Client: The target is an HNH endonuclease signature motif containing protein from Microtetraspora malaysiensis.

Target sequence: IMQDFGRARRLASADQREAILATYRTCCREGCDVPAYLSEIDHIEPWYPTGRTNLDNLAPLCAADNKWKSRHPDRVEVIDQGDGTVSMRFHRYSKLRPRHWTDRQ

Starting minibinder: QSRPKRKLFLRNDGKPLAVATFKDDKVIRINVIARPDGQEGLPVEDKLSAEKAKPPLTVTKDGLTVKLDEDTITVTYPSGTVLTATLAQ

Co-folded model of the target and the binder:
């Protein structure tokens, strides 16, 4: 019985969802009070192109924040909380520079 | 600095029992998922100090007794019900 699915499955399993809801109380966006059980399960590193469906790459985001992150992935900062959870800080402007993208190519 | 890792424990029927969070081989948090009688309830938050570091360990909080070995967890509920699970792959 598997905890982690890597690239084999895009969607979090019911068991993975249960594990996420056990470890978060709310949507993981900094300052959001939407309960985790009302949130969607999101890939911290986005599924496209490389995100894995692994417990450590999953976190709850409410529908609004998940949609915002999908549209502005370059404005989302992931912050390790030190307790096995993450929070996400949303920025008004992109935190990434094109230089990093071109340097890798 | 190593990042904490969550490890999922599954019962023989494949249903989740608990998640344990490890940092540097020390358990820093255990969250119990299962409700043995289908009872609704608040999320259970079981936090261990860094001094309760490596399995085997036992912690009691909010009427739950949690025993954790390297690959096995046992939860005893206030009712006396005992559930056991093993580390997921």
């Amino acid at each position: 019985i598997m905890q982690d699915f890597g690239r084999a499955r895009r969607l979090a399993s019911a068991d993975q969802r249960e594990a996420i809801l056990a470890t978060y109380r709310t949507c993981c966006r900094e300052g959001c009070d939407v309960p985790a059980y009302l949130s969607e399960i999101d890939h911290i590193e986005p599924w496209y192109p490389t995100g894995r469906t692994n417990l450590d790459n999953l976190a709850p985001l409410c529908a609004a924040d998940n949609k915002w992150k999908s549209r502005h992935p370059d404005r989302v900062e992931v912050i390790d909380q030190g307790d096995g959870t993450v929070s996400m800080r949303f920025h008004r402007y992109s935190k990434l520079r094109p230089r990093h993208w071109t340097d890798r190519q | 600095q190593s990042r904490p890792k969550r490890k999922l424990f599954l019962r023989n029927d494949g249903k989740p029992l608990a998640v344990a969070t490890f940092k540097d081989d020390k358990v820093i948090r255990i969250n119990v998922i299962a409700r043995p009688d289908g009872q609704e309830g608040l999320p259970v938050e079981d936090k261990l100090s860094a001094e309760k570091a490596k399995p085997p360990l036992t912690v009691t909080k909010d009427g739950l007794t949690v025993k954790l070995d390297e690959d096995t967890i046992t939860v005893t509920y206030p009712s006396g019900t005992v559930l056991t699970a093993t580390l997921a792959q």

Consultant: Every structure and every effect on binding here is a computed judgment of a modelled interface, not a measurement.

Client: Tell me whether L10T, I33V and A88K leave the binder better or worse off than the starting design.

Consultant: Far worse, by prediction. Originally, binder Leu10 rests against target Ile1, Ile33 against target Glu18 and Ala22, and Ala88 against target Gln3. The candidate has no reliable placement, so its contacts are unknown. Smaller side chains at 10 and 33 may loosen the fit, but no substitution is isolated.

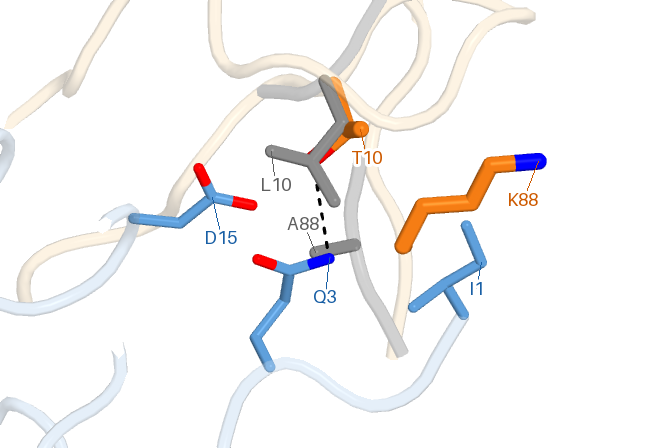
A88K and L10T near target Ile1, Gln3 and Asp15, with old side chains gray, new ones orange and target residues blue. In every panel, a dashed line is a polar contact in that particular model; only those that persist from model to model count as bonds in the text.

Client: Suppose I claim that K5D, L8E and E45D bind about as well as the start. True or false?

Consultant: False; predicted binding is far worse, and the docking is uncertain. In the starting binder, Leu8 on the first strand makes a backbone hydrogen bond to target Gln3, Lys5 grazes target Asp56, and Glu45 forms a salt bridge with target Arg25. Adding acids beside an acidic target surface plausibly causes repulsion.

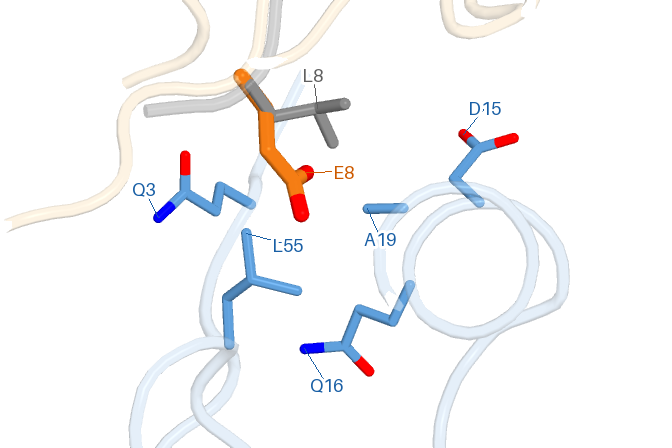
L8E laid onto the earlier pose, near target Gln3, Asp15 and Ala19.

Client: Frankly, are K7L, L8R and P16F bad news for binding?

Consultant: Yes, it is expected to suffer badly. Binder Lys7 only brushes target Gln3, Leu8 lies against it, and Pro16, in a loop, meets target Asp15 and Glu18. The candidate finds no dependable position. Bulkier residues at 8 and 16 might crowd the interface, though that is a guess.

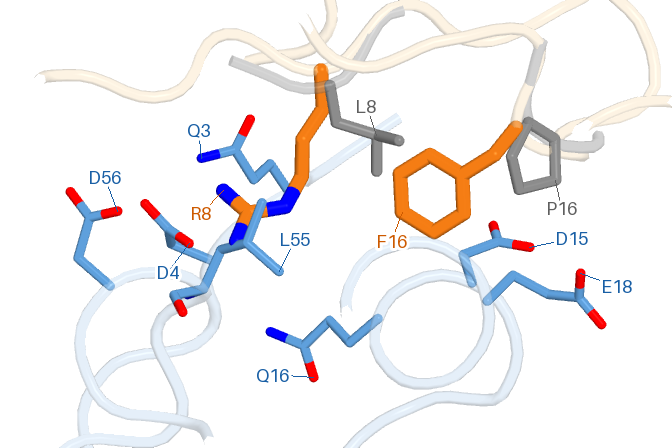
L8R and P16F laid onto the earlier pose, near target Gln3, Asp15 and Glu18.

Client: Is the V44D candidate going to bind worse?

Consultant: Yes, it is predicted to be worse, so the start remains the working design. Binder Val44, on the fourth strand, has no lasting contact with the target, and the candidate cannot be placed with confidence. Aspartate suits strands less than valine does, but the contacts don't explain the loss.

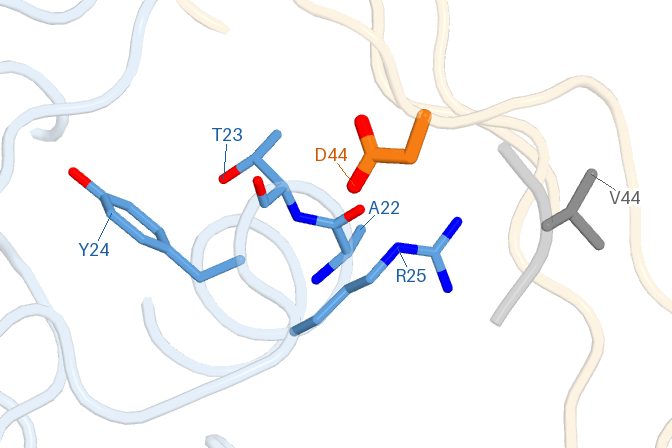
V44D laid onto the earlier pose, near target Ala22, Thr23 and Arg25.

Client: Tell me whether the candidate with P4Y, L10K and V44D binds the target better or worse than the working design.

Consultant: Better, in the prediction, and all three enter the working design. Binder Pro4 lay against target Gly82 and Gly84; Tyr4 keeps those contacts, reaches target Asp80 and hydrogen-bonds to it. Glycines leave room for a flat ring. Binder Lys10 trades leucine's contact with target Ile1 for a salt bridge with target Asp15. Asp44 makes no steady contact, and binder Arg6 loses its backbone hydrogen bond to target Gln3. Since V44D alone hurts, the gain probably comes from Tyr4, Lys10 or both.

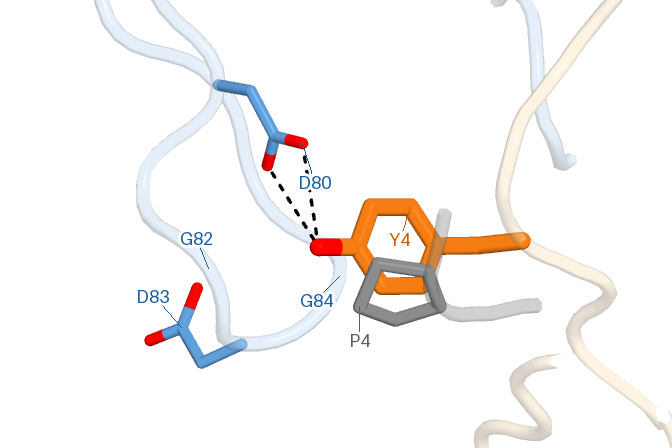
P4Y beside target Asp80, Gly82, Asp83 and Gly84.

Client: True or false: R3K, Y4P and I33V leave binding about equal to the working design's.

Consultant: False; the computed result is far worse, with no trustworthy arrangement. Binder Arg3 has no steady contact to lose by now, but proline removes the ring and hydroxyl that meet target Asp80, and valine shortens the side chain facing target Glu18 and Ala22. Either could matter.

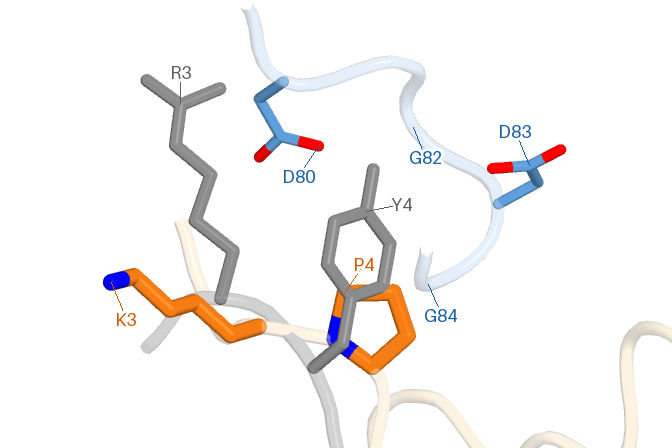
Y4P and R3K near target Asp80, Gly82 and Gly84.

Client: Is Y4E on its own bad news?

Consultant: Yes, predicted binding falls sharply, and the candidate has no settled position. This isolates binder Tyr4. Glutamate probably cannot cover the target's glycines as the ring does, and it would bring negative charge toward target Asp80 and Asp83.

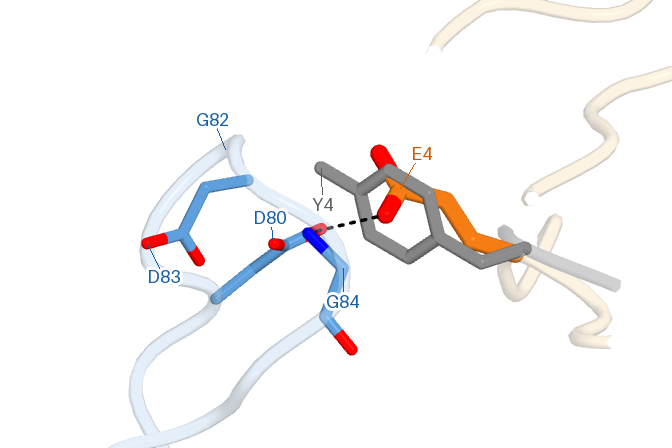
Y4E beside target Asp80, Gly82, Asp83 and Gly84.

Client: Will Y4M, K10P and V19I bind worse?

Consultant: Yes, worse in the model, with the placement unresolved. Methionine lacks the hydroxyl for target Asp80. Proline cannot pair with target Asp15 and may distort the binder's first strand. Isoleucine adds bulk where binder Val19 meets Ala19 and Thr23 on a target helix. These effects can't be separated.

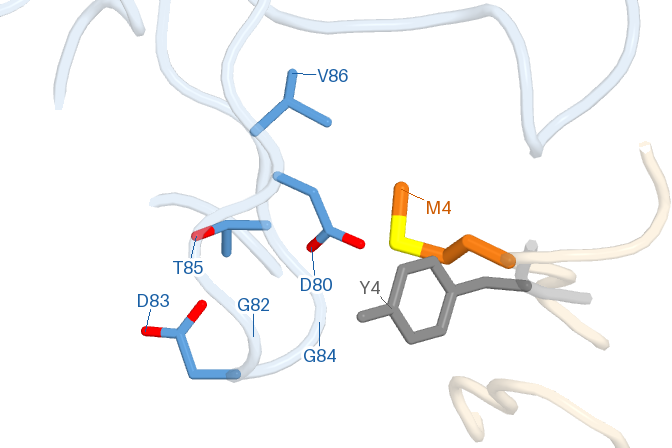
Y4M near target Asp80, Gly82, Gly84 and Val86.

Client: Tell me whether Y4R, P16L and A88E come out better or worse.

Consultant: Far worse, as modelled. Before the substitutions, binder Tyr4 lies along the target's Asp80 to Gly84 stretch, Pro16 touches target Glu18, and Ala88 skims target Ile1 and Gln3. Afterward, no clear pose emerges. Arginine might seem a natural partner for Asp80, but in this company it doesn't make up for tyrosine.

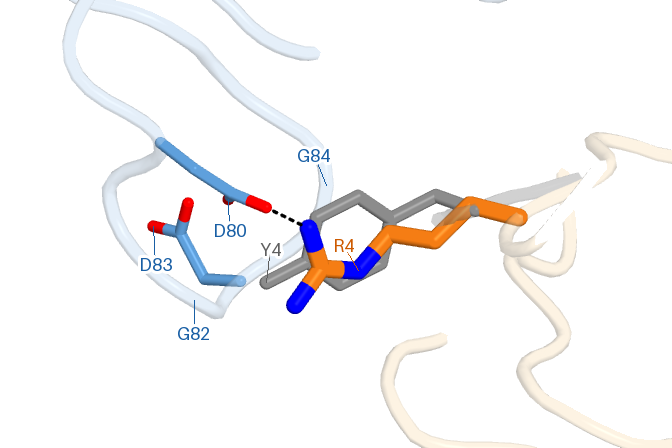
Y4R beside target Asp80, Gly82, Asp83 and Gly84.

Client: My claim is that R6L and the working design bind about equally. True?

Consultant: False; the candidate is predicted to bind better, and Leu6 is carried forward. Binder Arg6 lay against target Leu55 and hydrogen-bonded to its backbone. Leucine keeps the side-chain contact without that bond, while binder Ile33 loses touch with target Glu18. A compact hydrophobic residue may suit Leu55 better than a long charged one, which is costly to shield from water.

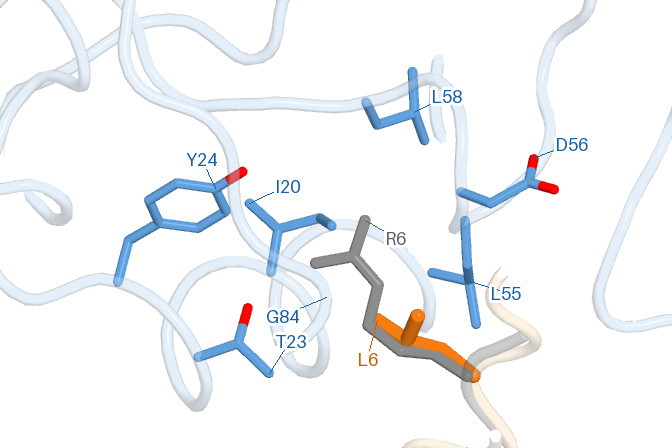
R6L near target Ile20, Thr23, Leu55 and Asp56.

Client: Honestly, do Y4P, K10T and I28R spell trouble?

Consultant: Yes, a large predicted drop. Binder Pro4 touches target Asp80 and Gly84 but loses the hydrogen bond. Thr10 meets target Ile1 instead of pairing with Asp15. Arg28 swaps isoleucine's contact with target Asp83 for a hydrogen bond to the Gly82 backbone. Elsewhere, binder Asn31 leaves target Thr23, while new contacts appear, including binder Arg3 and Leu6 bonding to target Asp56 and Gln3, respectively. These apparently don't compensate.

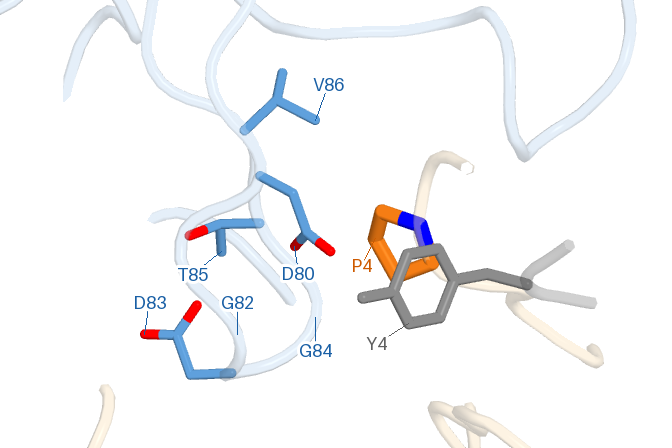
Y4P near target Asp80, Gly82, Gly84 and Val86.

Client: Is a candidate with K7Y, I28R and E45K going to bind worse?

Consultant: Yes, the prediction is worse. Binder Tyr7, like the lysine, stays marginal, brushing target Gln3 and now Leu55. Arg28 keeps isoleucine's contact with target Asp83 and bonds to the Gly82 backbone. Lys45, replacing a glutamate with no steady partner here, bonds to the target's Leu21 backbone and touches Ala22. These added contacts don't account for the decline.

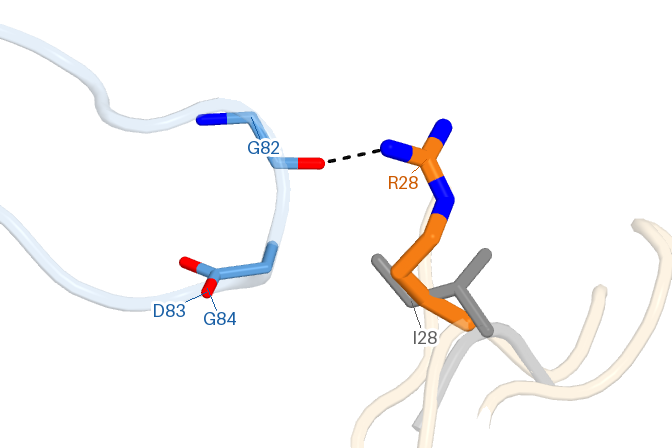
I28R beside target Gly82, Asp83 and Gly84.

Client: Tell me whether the D44F candidate binds better or worse than the working design.

Consultant: Neither; predicted binding looks about equal, so Asp44 stays. It only grazes target Arg25, and phenylalanine finds no lasting partner. Binder Val19 regains target Thr23 and binder Lys47 forms a salt bridge with target Asp83, without a clear net benefit.

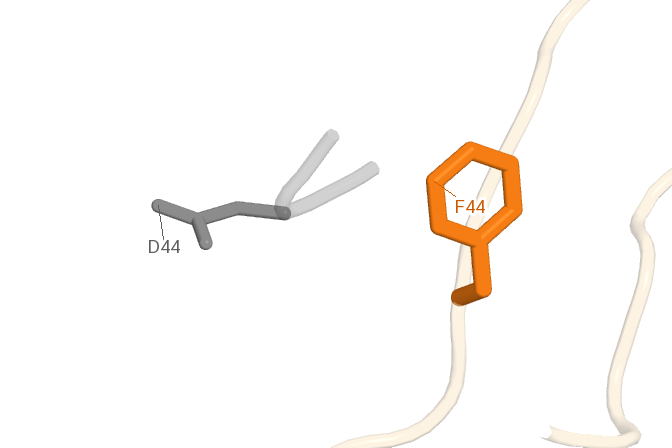
D44F, with the old binder laid onto the new pose and no target residue close enough to draw.

Client: True or false: L42F, L57A and L87Y make little difference.

Consultant: False; computed binding improves, and all three join the working design. Binder Leu87, near the chain's end, scarcely reached target Gln3, whereas Tyr87 rests against it, as a broad ring can against an amide. Binder Val19 also picks up target Thr23. Positions 42 and 57 have no steady target contact before or after, but could act through the fold, so Tyr87 can't take sole credit.

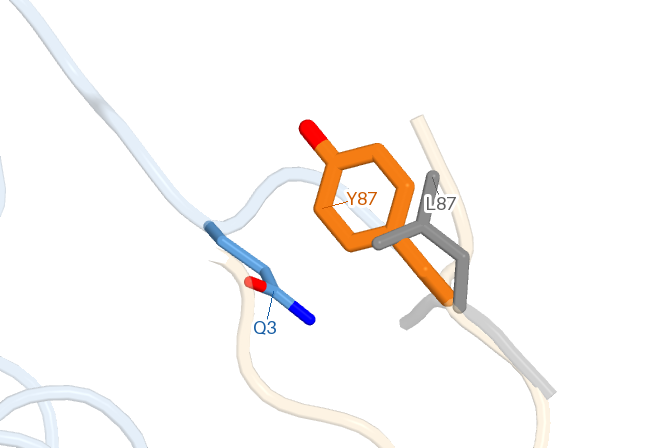
L87Y beside target Gln3.

Client: Plainly, are L8V, R29H and N31E bad news?

Consultant: Yes, predicted binding suffers heavily, and no convincing complex results. Binder Leu8 bonds through its backbone to target Gln3 and contacts target Asp15 and Ala19. On the binder's third strand, Arg29 pairs with target Asp83 and bonds to the Thr23 backbone, while Asn31 bonds to the target's Ala22 backbone. Valine has less reach, histidine is shorter and mostly neutral, and glutamate cannot normally donate a hydrogen bond. Any could contribute.

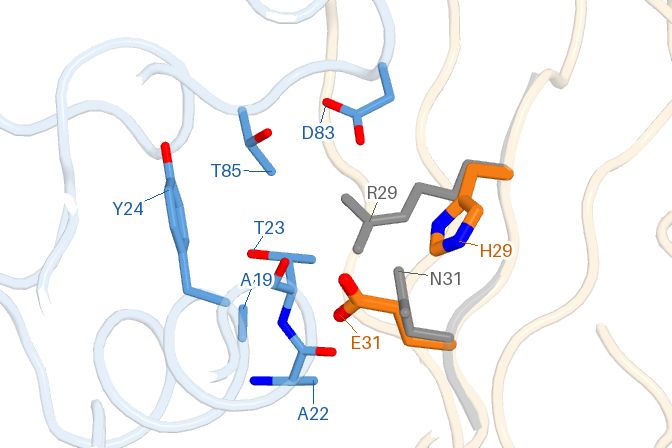
N31E and R29H laid onto the earlier pose, near target Ala22, Thr23 and Asp83.

Client: Will Y4K, V19S and Y87Q bind worse?

Consultant: Yes, far worse by prediction, with the binder's position in doubt. The candidate gives up the rings facing target Asp80 and Gln3, and puts a small polar serine where valine met target Ala19 and Thr23. Lost packing is a plausible cause.

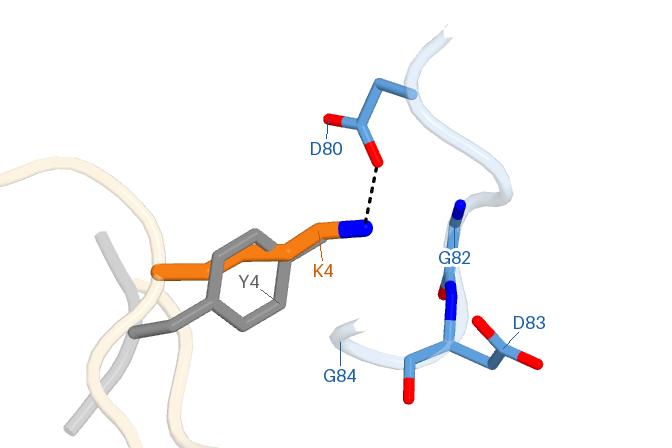
Y4K beside target Asp80, Gly82, Asp83 and Gly84.

Client: Tell me whether D44Y, E45A and K47M leave the binder holding the target better or worse.

Consultant: Better, in the model, and all three are kept. Binder Asp44 was just brushing target Ala22, while Glu45 and Lys47 had salt bridges with target Arg25 and Asp83, respectively. None of the replacements touches the target steadily, though binder Pro43 now meets target Ala22. Exposed salt bridges often contribute little, and these residues may steady the fourth strand, but the contacts leave the gain largely unexplained.

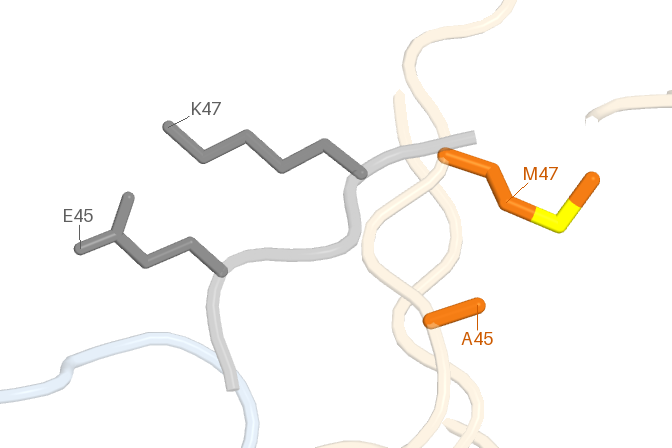
E45A and K47M, with the old binder laid onto the new pose and no target residue close enough to draw.

Client: Which design is best overall?

Consultant: That one, with a confidently modelled interface and far better predicted binding than the start. It carries P4Y, R6L, L10K, L42F, D44Y, E45A, K47M, L57A and L87Y.

Final sequence: QSRYKLKLFKRNDGKPLAVATFKDDKVIRINVIARPDGQEGFPYADMLSAEKAKPPATVTKDGLTVKLDEDTITVTYPSGTVLTATYAQ

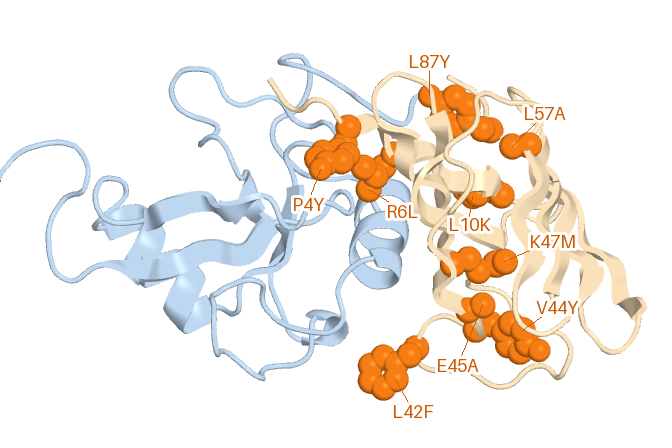
The final complex, with the target pale blue, the binder pale orange and side chains that differ from the start as orange spheres.

Client: What does this target want from a binder?

Consultant: The predictions favor a first strand with tyrosine at 4 against target Asp80, Gly82 and Gly84, and leucine at 6 against target Leu55. Single substitutions support both. With less direct evidence, they favor Leu8 by target Gln3 and Ala19, and lysines at 5 and 10 for target Asp4 and Asp15.

Along the target's Ala19 to Thr23 helix, they favor the binder's nonpolar Val19, Ile33 and Pro43, with Arg29 and Asn31 donating hydrogen bonds to the target backbone. Binder Ile28 and Arg29 also hold target Asp83, while Tyr87 and Gln89 meet target Gln3.

The predictions disfavor replacing Tyr4, especially with an acid, and combinations that disturb Leu8, Arg29 or Asn31. They tolerate losing the fourth strand's salt bridges, and extra polar contacts alone don't assure better modelled binding.